Client: Which surface of the target does this antibody Fv cover? The target is a bacterial nucleoid-associated protein of the YbaB/EbfC family, possibly just one domain of it.

Target: MFEQLREVNKLRKQAAELKREMERITVEVVEGGVKIVMRGDQQVEKIEYDGEAREDLKRAFNKAVKESQKKVAQKLSGLVSGMKIPSI

Starting Fv: VH: EVQLLESGGGLVQPGGSLRLSCAASGFDVYIIGMAWVRQAPGKGLEWVSRIKADDGSTHYADSVKGRFTISRDNSKNTLYLQMNSLRAEDTAVYYCAGSSFDLLLLLLGLETDAFAHWGQGTLVTVSS VL: DIQMTQSPSSLSASVGDRVTITCRASQSIDDDLAWYQQKPGKAPKLLIYKADLLQTGVPSRFSGSGSGTEFSLTISGLQPDDFATYYCQQDYSNPLTFGQGTKVEIK

Computed backbone of the complex, before any changes:
């Protein structure tokens, strides 16, 4: 009846596994006096300015990423529904 | 369409046991998080237990830990709650609840454990 | 355990009113907060998840806000169908916990 639900379930498992692998990836960038350590899922683990940890900047960047993603979800939900992608 | 249907409630004496069932239709029970939520007469909602979708781990409220066991049978597409050593304070309507899956939300890292799907509830009365 | 405290416990309002219900967490739960509506004899219905995302099929007069420890549910232009009990719930950590509920009554 819903073979597309079986494919959605496979896709869900694959996406969840990919997301876990992305969380394990870490990159470090140094630009001027700023050091940023970021995970493959775009979460910032560390920001340092001139060698000092900046937890305030880390929290602000991660909050901005989340708010951006929420806006994208709101804008795209109508478009995705029109494409008839299954959800539960 | 997603549907959840609880059964197995009834009258039981303190110290007794009861097994609740939740038959799921419209989806496979293992692809979303499944949970039991209860509501004592005239009272608010209390989470009881859940099975997480991603790793299948089980979790319990302290009030039921060691007495209740959540499980699922994927071949029957059914969630269970085994309730042992029942007490008067376990008297409640027990709801089967399910989270959700949305591919867009997953890709954006916005998945939620909030309960999007609910059964109608089954009444458990523990009384002498 | 994370305690969720709702305010007020009840309120009376008229059709067309704007009402706001608040929910306070005993520790930060980021935006892992949901709002549910429940009518007598019925199962709860999810309204809002992730503090401010509207569940599919829920009227846009419902909105959520907040993060950390302070959250609110706002109903703009209250309708007869909105008289119910509302619960917040954190899904940040086990055990999952609900607020005590807020009953919204017609005046």
């Amino acid at each position: 009846m819903f073979e597309q639900l079986r494919e959605v379930n496979k896709l869900r498992k694959q996406a969840a596994e990919l997301k876990r692998e992305m969380e394990r990836i870490t990159v470090e960038v140094v630009e001027g006096g700023v050091k940023i350590v970021m995970r493959g899922d775009q979460q910032v683990e560390k920001i340092e300015y001139d060698g000092e940890a900046r937890e305030d900047l880390k929290r602000a960047f991660n909050k901005a990423v989340k708010e951006s993603q929420k806006k994208v979800a709101q804008k795209l939900s109508g478009l995705v529904s029109g494409m008839k992608i299954p959800s539960i | 369409e997603v549907q959840l249907l609880e059964s197995g409630g009834g009258l039981v004496q303190p110290g007794g046991s009861l097994r609740l069932s939740c038959a799921a239709s419209g989806f496979d029970v293992y692809i979303i998080g499944m949970a039991w939520v209860r509501q004592a007469p005239g009272k608010g909602l209390e989470w009881v237990s859940r099975i997480k979708a991603d790793d299948g781990s089980t979790h319990y409220a302290d009030s039921v830990k060691g007495r209740f066991t959540i499980s699922r049978d994927n071949s029957k597409n059914t969630l269970y709650l085994q309730m042992n050593s029942l007490r008067a304070e376990d008297t409640a309507v027990y709801y089967c609840a399910g989270s959700s899956f949305d591919l867009l939300l997953l890709l954006l890292g916005l998945e939620t454990d909030a309960f999007a799907h609910w059964g109608q509830g089954t009444l458990v009365t523990v009384s002498s | 355990d994370i305690q969720m405290t709702q305010s007020p416990s009840s309120l009376s309002a008229s059709v067309g009113d704007r009402v706001t219900i608040t929910c306070r967490a005993s520790q930060s739960i980021d935006d892992d907060l949901a709002w549910y509506q429940q009518k007598p004899g019925k199962a709860p219905k999810l309204l809002i998840y992730k503090a401010d995302l509207l569940q599919t099929g829920v009227p846009s007069r419902f909105s959520g806000s907040g993060s950390g420890t302070e959250f609110s549910l706002t109903i703009s232009g209250l309708q007869p169908d909105d008289f119910a009990t509302y619960y917040c719930q954190q899904d940040y950590s086990n055990p999952l916990t609900f607020g005590q509920g807020t009953k919204v009554e017609i005046k």

Consultant: It covers two helical stretches, around target R12 and K70, and the tail ending at I88, a surface that mixes hydrophobic side chains with lysines and arginine. Numbering runs sequentially along each chain, without an antibody scheme. Every structure here is a model, and every binding effect is predicted from it, not measured. Each mutant is compared with the incumbent, the best design so far.

Client: What happens with heavy-chain Y30K and F101L?

Consultant: Y30 grazes target N9, while F101 rests on target V8 and R12 and makes a backbone-to-backbone hydrogen bond with I88. The mutant underperforms in silico. It has no reliable pose, so blaming the lost ring, or a lysine near a basic helix, is conjecture.

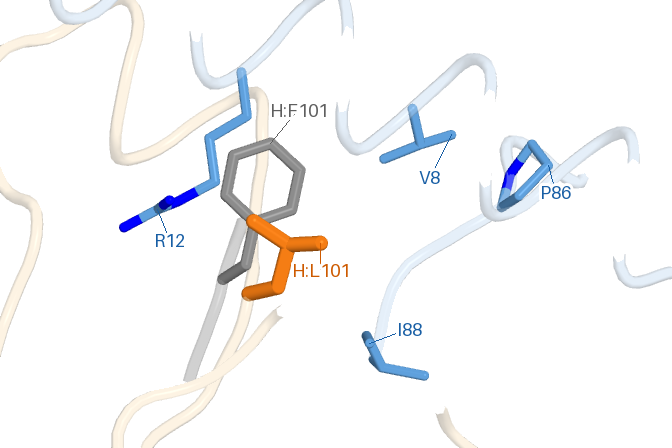
Heavy-chain F101L near target V8, R12 and I88, with the old side chain gray, the new one orange and target residues blue. Here and below, any dashes link polar atoms that lie close in one sampled model; some don't hold up in repeat predictions, and the text doesn't count them.

Client: And heavy-chain Y30W with G109Q, where the old residues only brush target N9 and K19, respectively?

Consultant: The model rates it about level with the incumbent. W30 settles against target N9, and Q109 hydrogen-bonds to the backbone of target D41. Those contacts bring no net predicted gain, and neither mutation is kept.

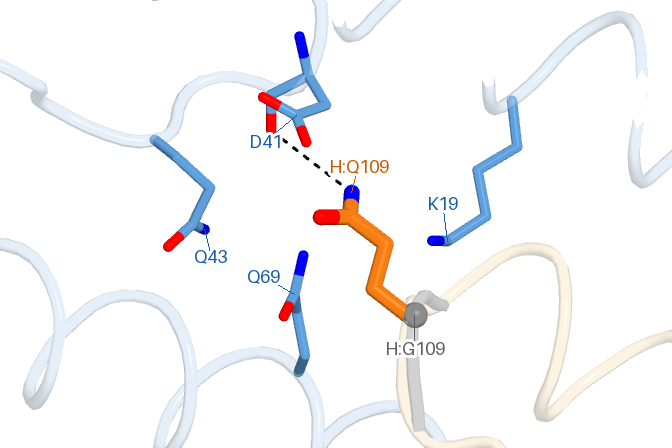
Heavy-chain G109Q with target K19, D41, Q43 and Q69.

Client: Suppose Y30W comes with S100N and L108D, all heavy-chain?

Consultant: Y30 and S100 skim target N9 and I88, respectively, and L108 lies against target V72 and A73. This is computed to be strongly unfavorable, and no trustworthy pose emerges. Since Y30W was tolerated before, I suspect the cost of burying aspartate on a hydrophobic patch, though S100N may contribute.

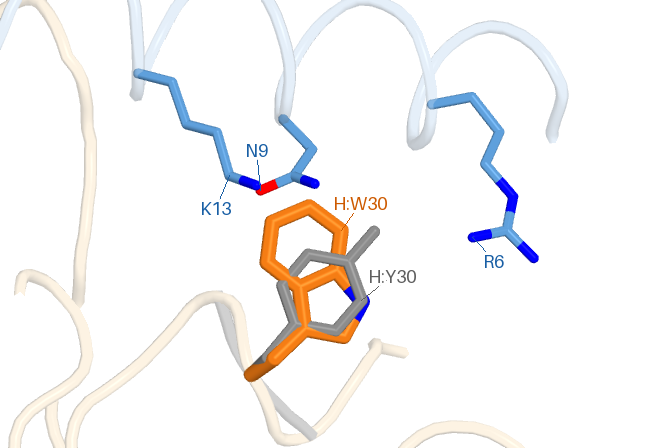
Heavy-chain Y30W, overlaid on the earlier design's pose, with target R6, N9 and K13.

Client: How about heavy-chain D28S and S100M?

Consultant: D28 has no stable contact, and S100 only grazes target I88. In silico, it is a draw. S28 reaches target L5, but the longer M100 still just grazes I88, apparently adding little. The starting design remains the incumbent.

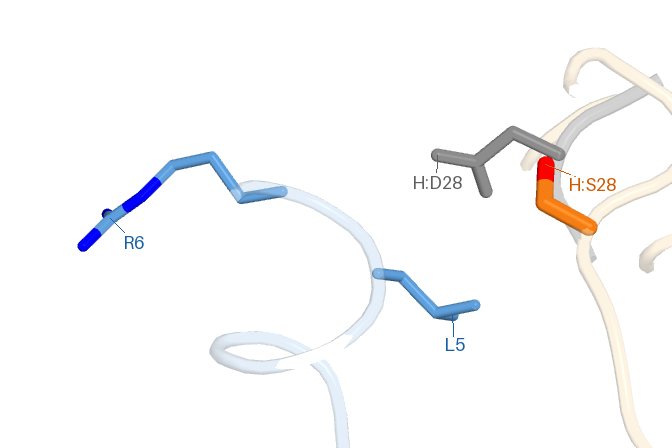
Heavy-chain D28S beside target L5 and R6.

Client: What do heavy-chain L107F and G109N do?

Consultant: L107 has no consistent partner, and G109 brushes target K19. The mutant outperforms in silico and becomes the incumbent. F107 nestles among target A15, L18, K19 and M22, and N109 hydrogen-bonds to K19. The ring plausibly fills a hydrophobic patch that leucine misses, while the amide suits lysine's charged tip. The two mutations share the credit.

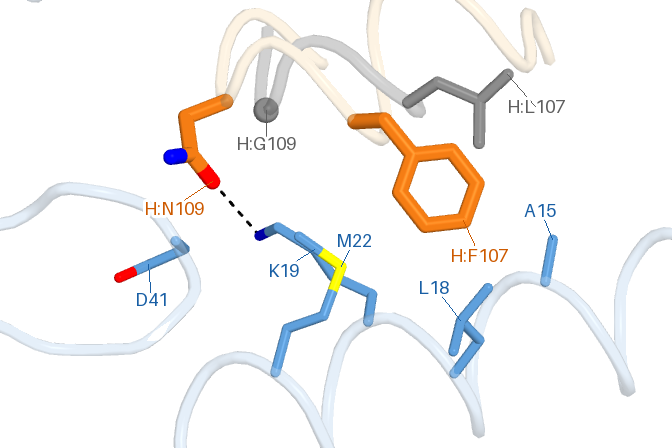
Heavy-chain L107F and G109N with target A15, L18, K19, M22 and D41.

Client: What about heavy-chain G26L, Y30S and I31A, in CDR-H1?

Consultant: G26 lightly touches target L5, and Y30 target N9 and R12. I31 leans on target V8, N9 and I88, and its backbone hydrogen-bonds to R12. The mutant is more likely to bind, by the model, so all three carry forward. A31 keeps the hydrogen bond but gives up the packing, L26 and S30 make only glancing contacts, and heavy-chain D28 now meets target N9. Smaller residues at 30 and 31 may let the loop seat better, but the contacts don't establish that.

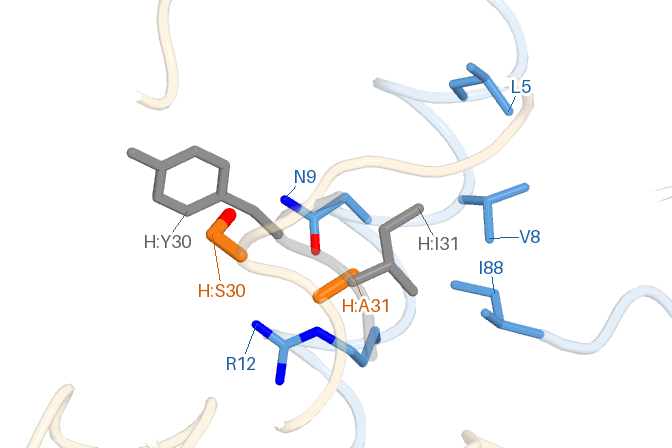
Heavy-chain I31A and Y30S near target V8, N9, R12 and I88.

Client: How do heavy-chain S100T, F101L and F107L fare?

Consultant: S100 skims target I88, F101 holds target R12 and the I88 backbone, and F107 occupies the patch around target L18. The combination is computed to be highly unfavorable. L101 keeps R12 but loses the I88 bond, T100 and L107 have no stable contacts, and heavy-chain F27 and I32 let go of I88. Removing both rings probably loosens two anchors at once.

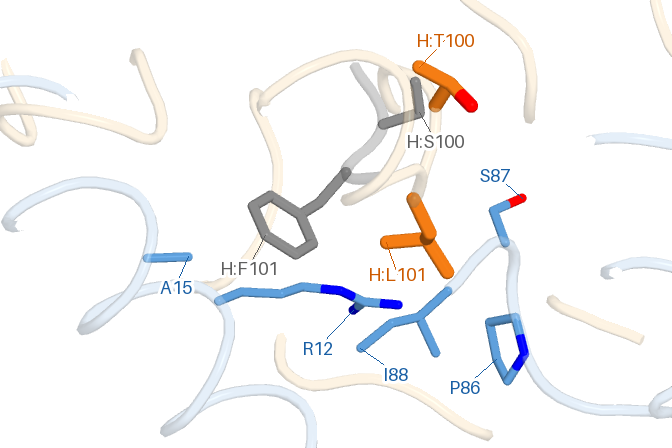
Heavy-chain F101L and S100T near target R12, A15 and I88.

Client: And heavy-chain F107L and N109T with light-chain D31N?

Consultant: F107 fills that same patch, N109 now hydrogen-bonds to target K19 and D41, and D31 forms salt bridges with target K66 and K70. By the model, binding is far less likely. Without a dependable pose, I can only infer that losing the ring, the amide and the negative charge together is too costly.

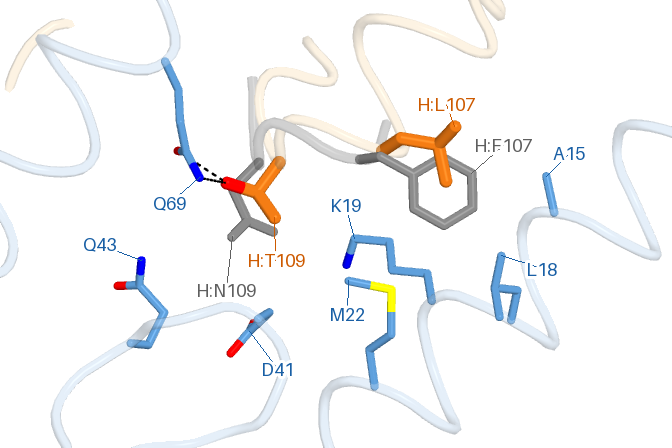
Heavy-chain N109T and F107L with target L18, K19, M22 and D41.

Client: Take heavy-chain I32Q, D54T and L108V. What changes?

Consultant: I32 rests on target I88, D54 brushes target R12, and L108 spans target Q69, V72 and A73. This mutant underperforms by a wide margin in silico. Q32 hardly touches I88, which heavy-chain F27 also loses, T54 grazes target R20, and the shorter V108 misses Q69. New salt bridges elsewhere seem unable to offset the thinner hydrophobic packing.

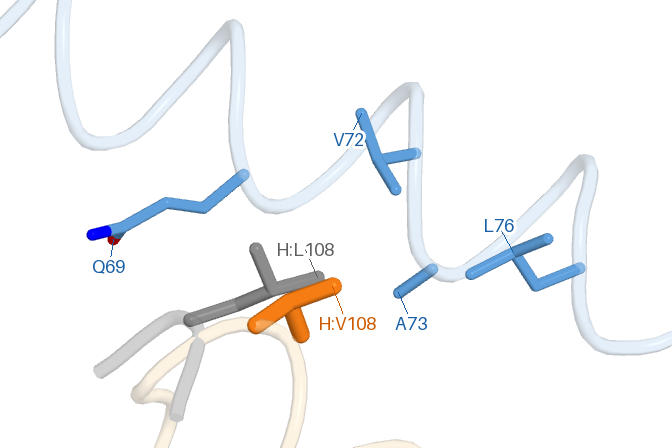
Heavy-chain L108V against target Q69, V72, A73 and L76.

Client: What of heavy-chain L106I with light-chain L53S?

Consultant: L106 contacts target A15 and K19, with a hydrogen bond from its backbone to K19, and L53 lies along target K70 and Q74. The pair is computed to be very unfavorable. I106 loses A15 and the hydrogen bond, S53 only skims K70, and heavy-chain F107 slips off K19. Isoleucine's branching near the backbone may disturb the loop, while serine is probably too small to cover lysine's aliphatic stem.

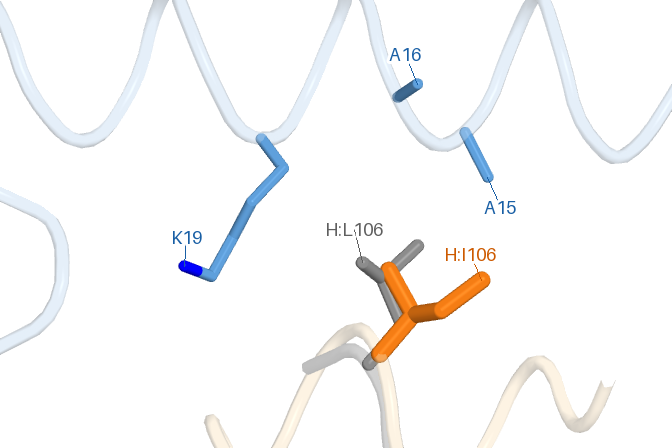
Heavy-chain L106I beside target A15, A16 and K19.

Client: How does the model treat heavy-chain L26Y and F101V?

Consultant: L26 grazes target M1 and L5, and F101 links target R12 and I88. It finds the mutant less likely to bind. Y26 gains packing on M1, but V101 has no lasting contact, and heavy-chain F27 and I32 again lose I88. That suggests the ring helps hold the target's tail in place.

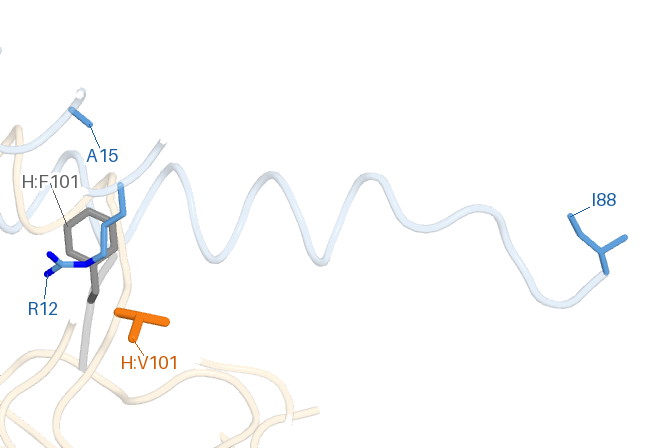
Heavy-chain F101V with target R12, A15 and I88.

Client: And heavy-chain F101I with F107K?

Consultant: F101 sits between target R12 and I88, and F107 against target A15, L18, K19 and M22. In silico, the mutant underperforms heavily. I101 retains R12 without the I88 bond, and K107 finds no stable partner. A positive charge presumably fits poorly on a hydrophobic patch beside K19.

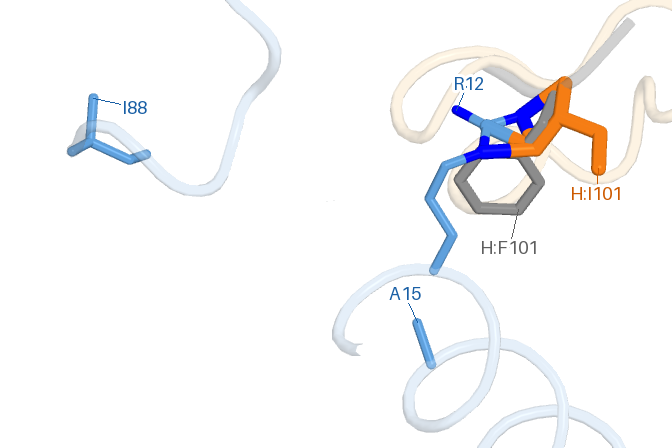
Heavy-chain F101I near target R12, A15 and I88.

Client: What if heavy-chain L26G, F107L and N109G restore those starting residues?

Consultant: L26 brushes target M1 and L5, F107 covers the L18 patch, and N109 bonds to target K19 and D41. The reversion is computed to be unfavorable. G26 still grazes L5, but L107 disengages and G109 loses the hydrogen bonds, which supports the earlier reading of 107 and 109 as a pair.

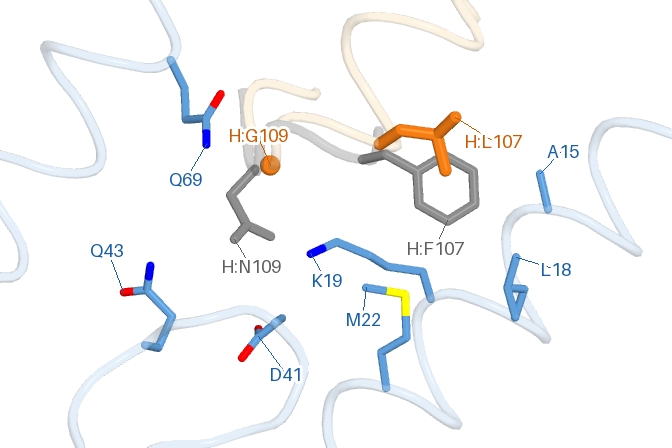
Heavy-chain F107L and N109G with target L18, K19, M22 and D41.

Client: And heavy-chain L26G with S99T?

Consultant: L26 has those same faint contacts, and S99 has no steady one. This mutant outperforms the incumbent in silico and replaces it. G26 skims target L5 and T99 has no steady partner, while heavy-chain F101 gains packing on target I88. Threonine might brace the base of CDR-H3, but that packing also appeared in the previous mutant without it, so the cause is unclear.

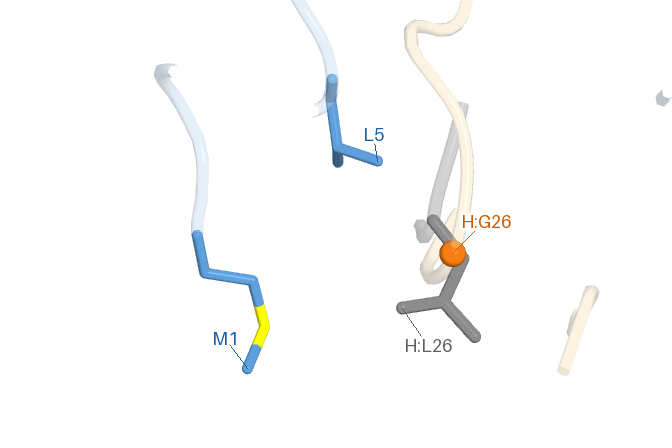
Heavy-chain L26G near target M1 and L5.

Client: What comes of heavy-chain F101Y and L110G?

Consultant: F101 presses on target R12 and I88, and L110 on target Q69 and K70. The mutant is much less likely to bind, by the model, and yields no credible pose. Glycine removes a side chain and adds flexibility, and tyrosine's hydroxyl may not fit. Either could be responsible.

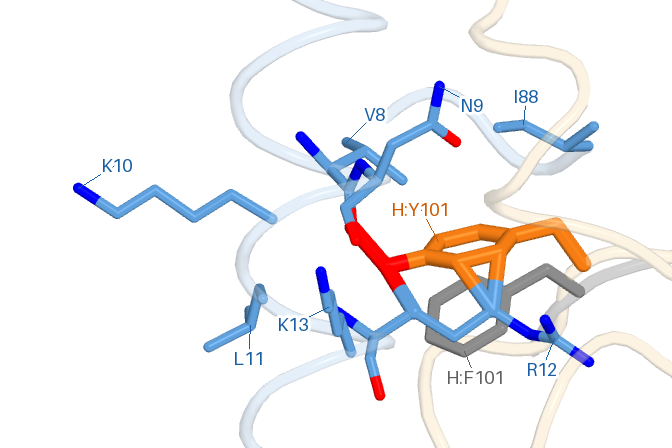
Heavy-chain F101Y with target V8, L11, R12 and I88.

Client: How about heavy-chain A53T and L110I?

Consultant: A53 just touches target R12, and L110 covers target Q69 and K70. The computed effect is unfavorable. T53 still only grazes R12, I110 keeps K70 alone, and heavy-chain L108 loses Q69 too. Heavy-chain E111 also ends up near the like-charged target E23. Leucine's shape seems to suit this helix better.

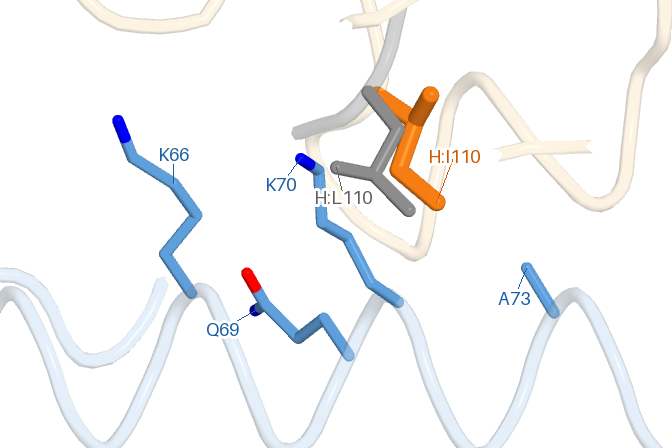
Heavy-chain L110I beside target K66, Q69, K70 and A73.

Client: And heavy-chain D102N with L104F?

Consultant: D102 brushes target S87, and L104 rests on target L76. The mutant neither outperforms nor underperforms in silico, so the incumbent stays. N102 moves against S87, and F104 trades L76 for target V72, A73 and V80. This hydrophobic surface appears to accept either side chain.

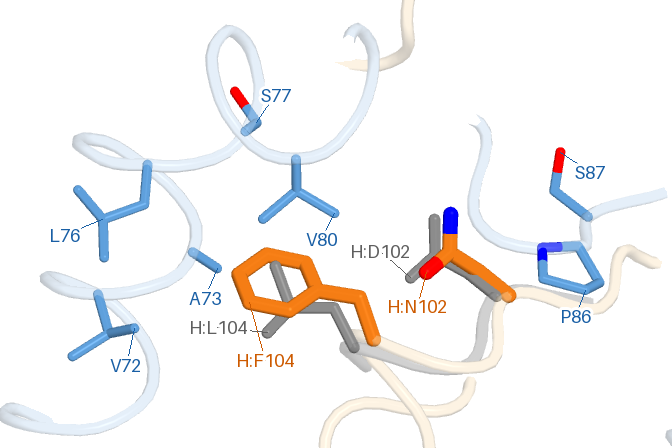
Heavy-chain L104F and D102N with target V72, A73, L76, V80 and S87.

Client: Which design comes out best overall?

Consultant: The one carrying heavy-chain Y30S, I31A, S99T, L107F and G109N. By the model, it is far more likely to bind than the start, and its interface is confidently predicted.

Final Fv: VH: EVQLLESGGGLVQPGGSLRLSCAASGFDVSAIGMAWVRQAPGKGLEWVSRIKADDGSTHYADSVKGRFTISRDNSKNTLYLQMNSLRAEDTAVYYCAGTSFDLLLLFLNLETDAFAHWGQGTLVTVSS VL: DIQMTQSPSSLSASVGDRVTITCRASQSIDDDLAWYQQKPGKAPKLLIYKADLLQTGVPSRFSGSGSGTEFSLTISGLQPDDFATYYCQQDYSNPLTFGQGTKVEIK

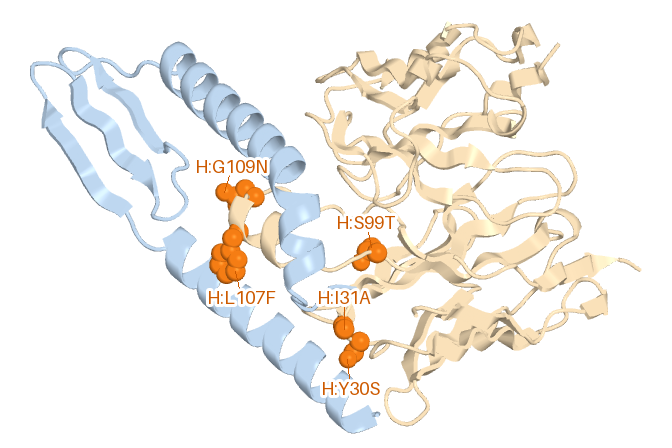
The whole final complex, with the target pale blue, the binder pale orange and side chains that differ from the start as orange spheres.

Client: So what does this target want from a binder?

Consultant: The predictions favor a hydrophobic CDR-H3 with polar partners at its edges. In the heavy chain, that means phenylalanine at 101 against target R12 and I88, supported by F27 and I32, and phenylalanine at 107 on target A15, L18, K19 and M22. They favor leucines at 106, 108 and 110, asparagine at 109 for target K19 and D41, small residues at 30 and 31, and threonine at 99. In the light chain, the favored design keeps D31 and D52 facing the target's lysines, and L53 along target K70.

The predictions argue against replacing either anchoring ring, putting charges on the hydrophobic patches, or shortening or reshaping those leucines. Because mutations always came in groups, each single-position preference is an inference, and real binding remains unknown.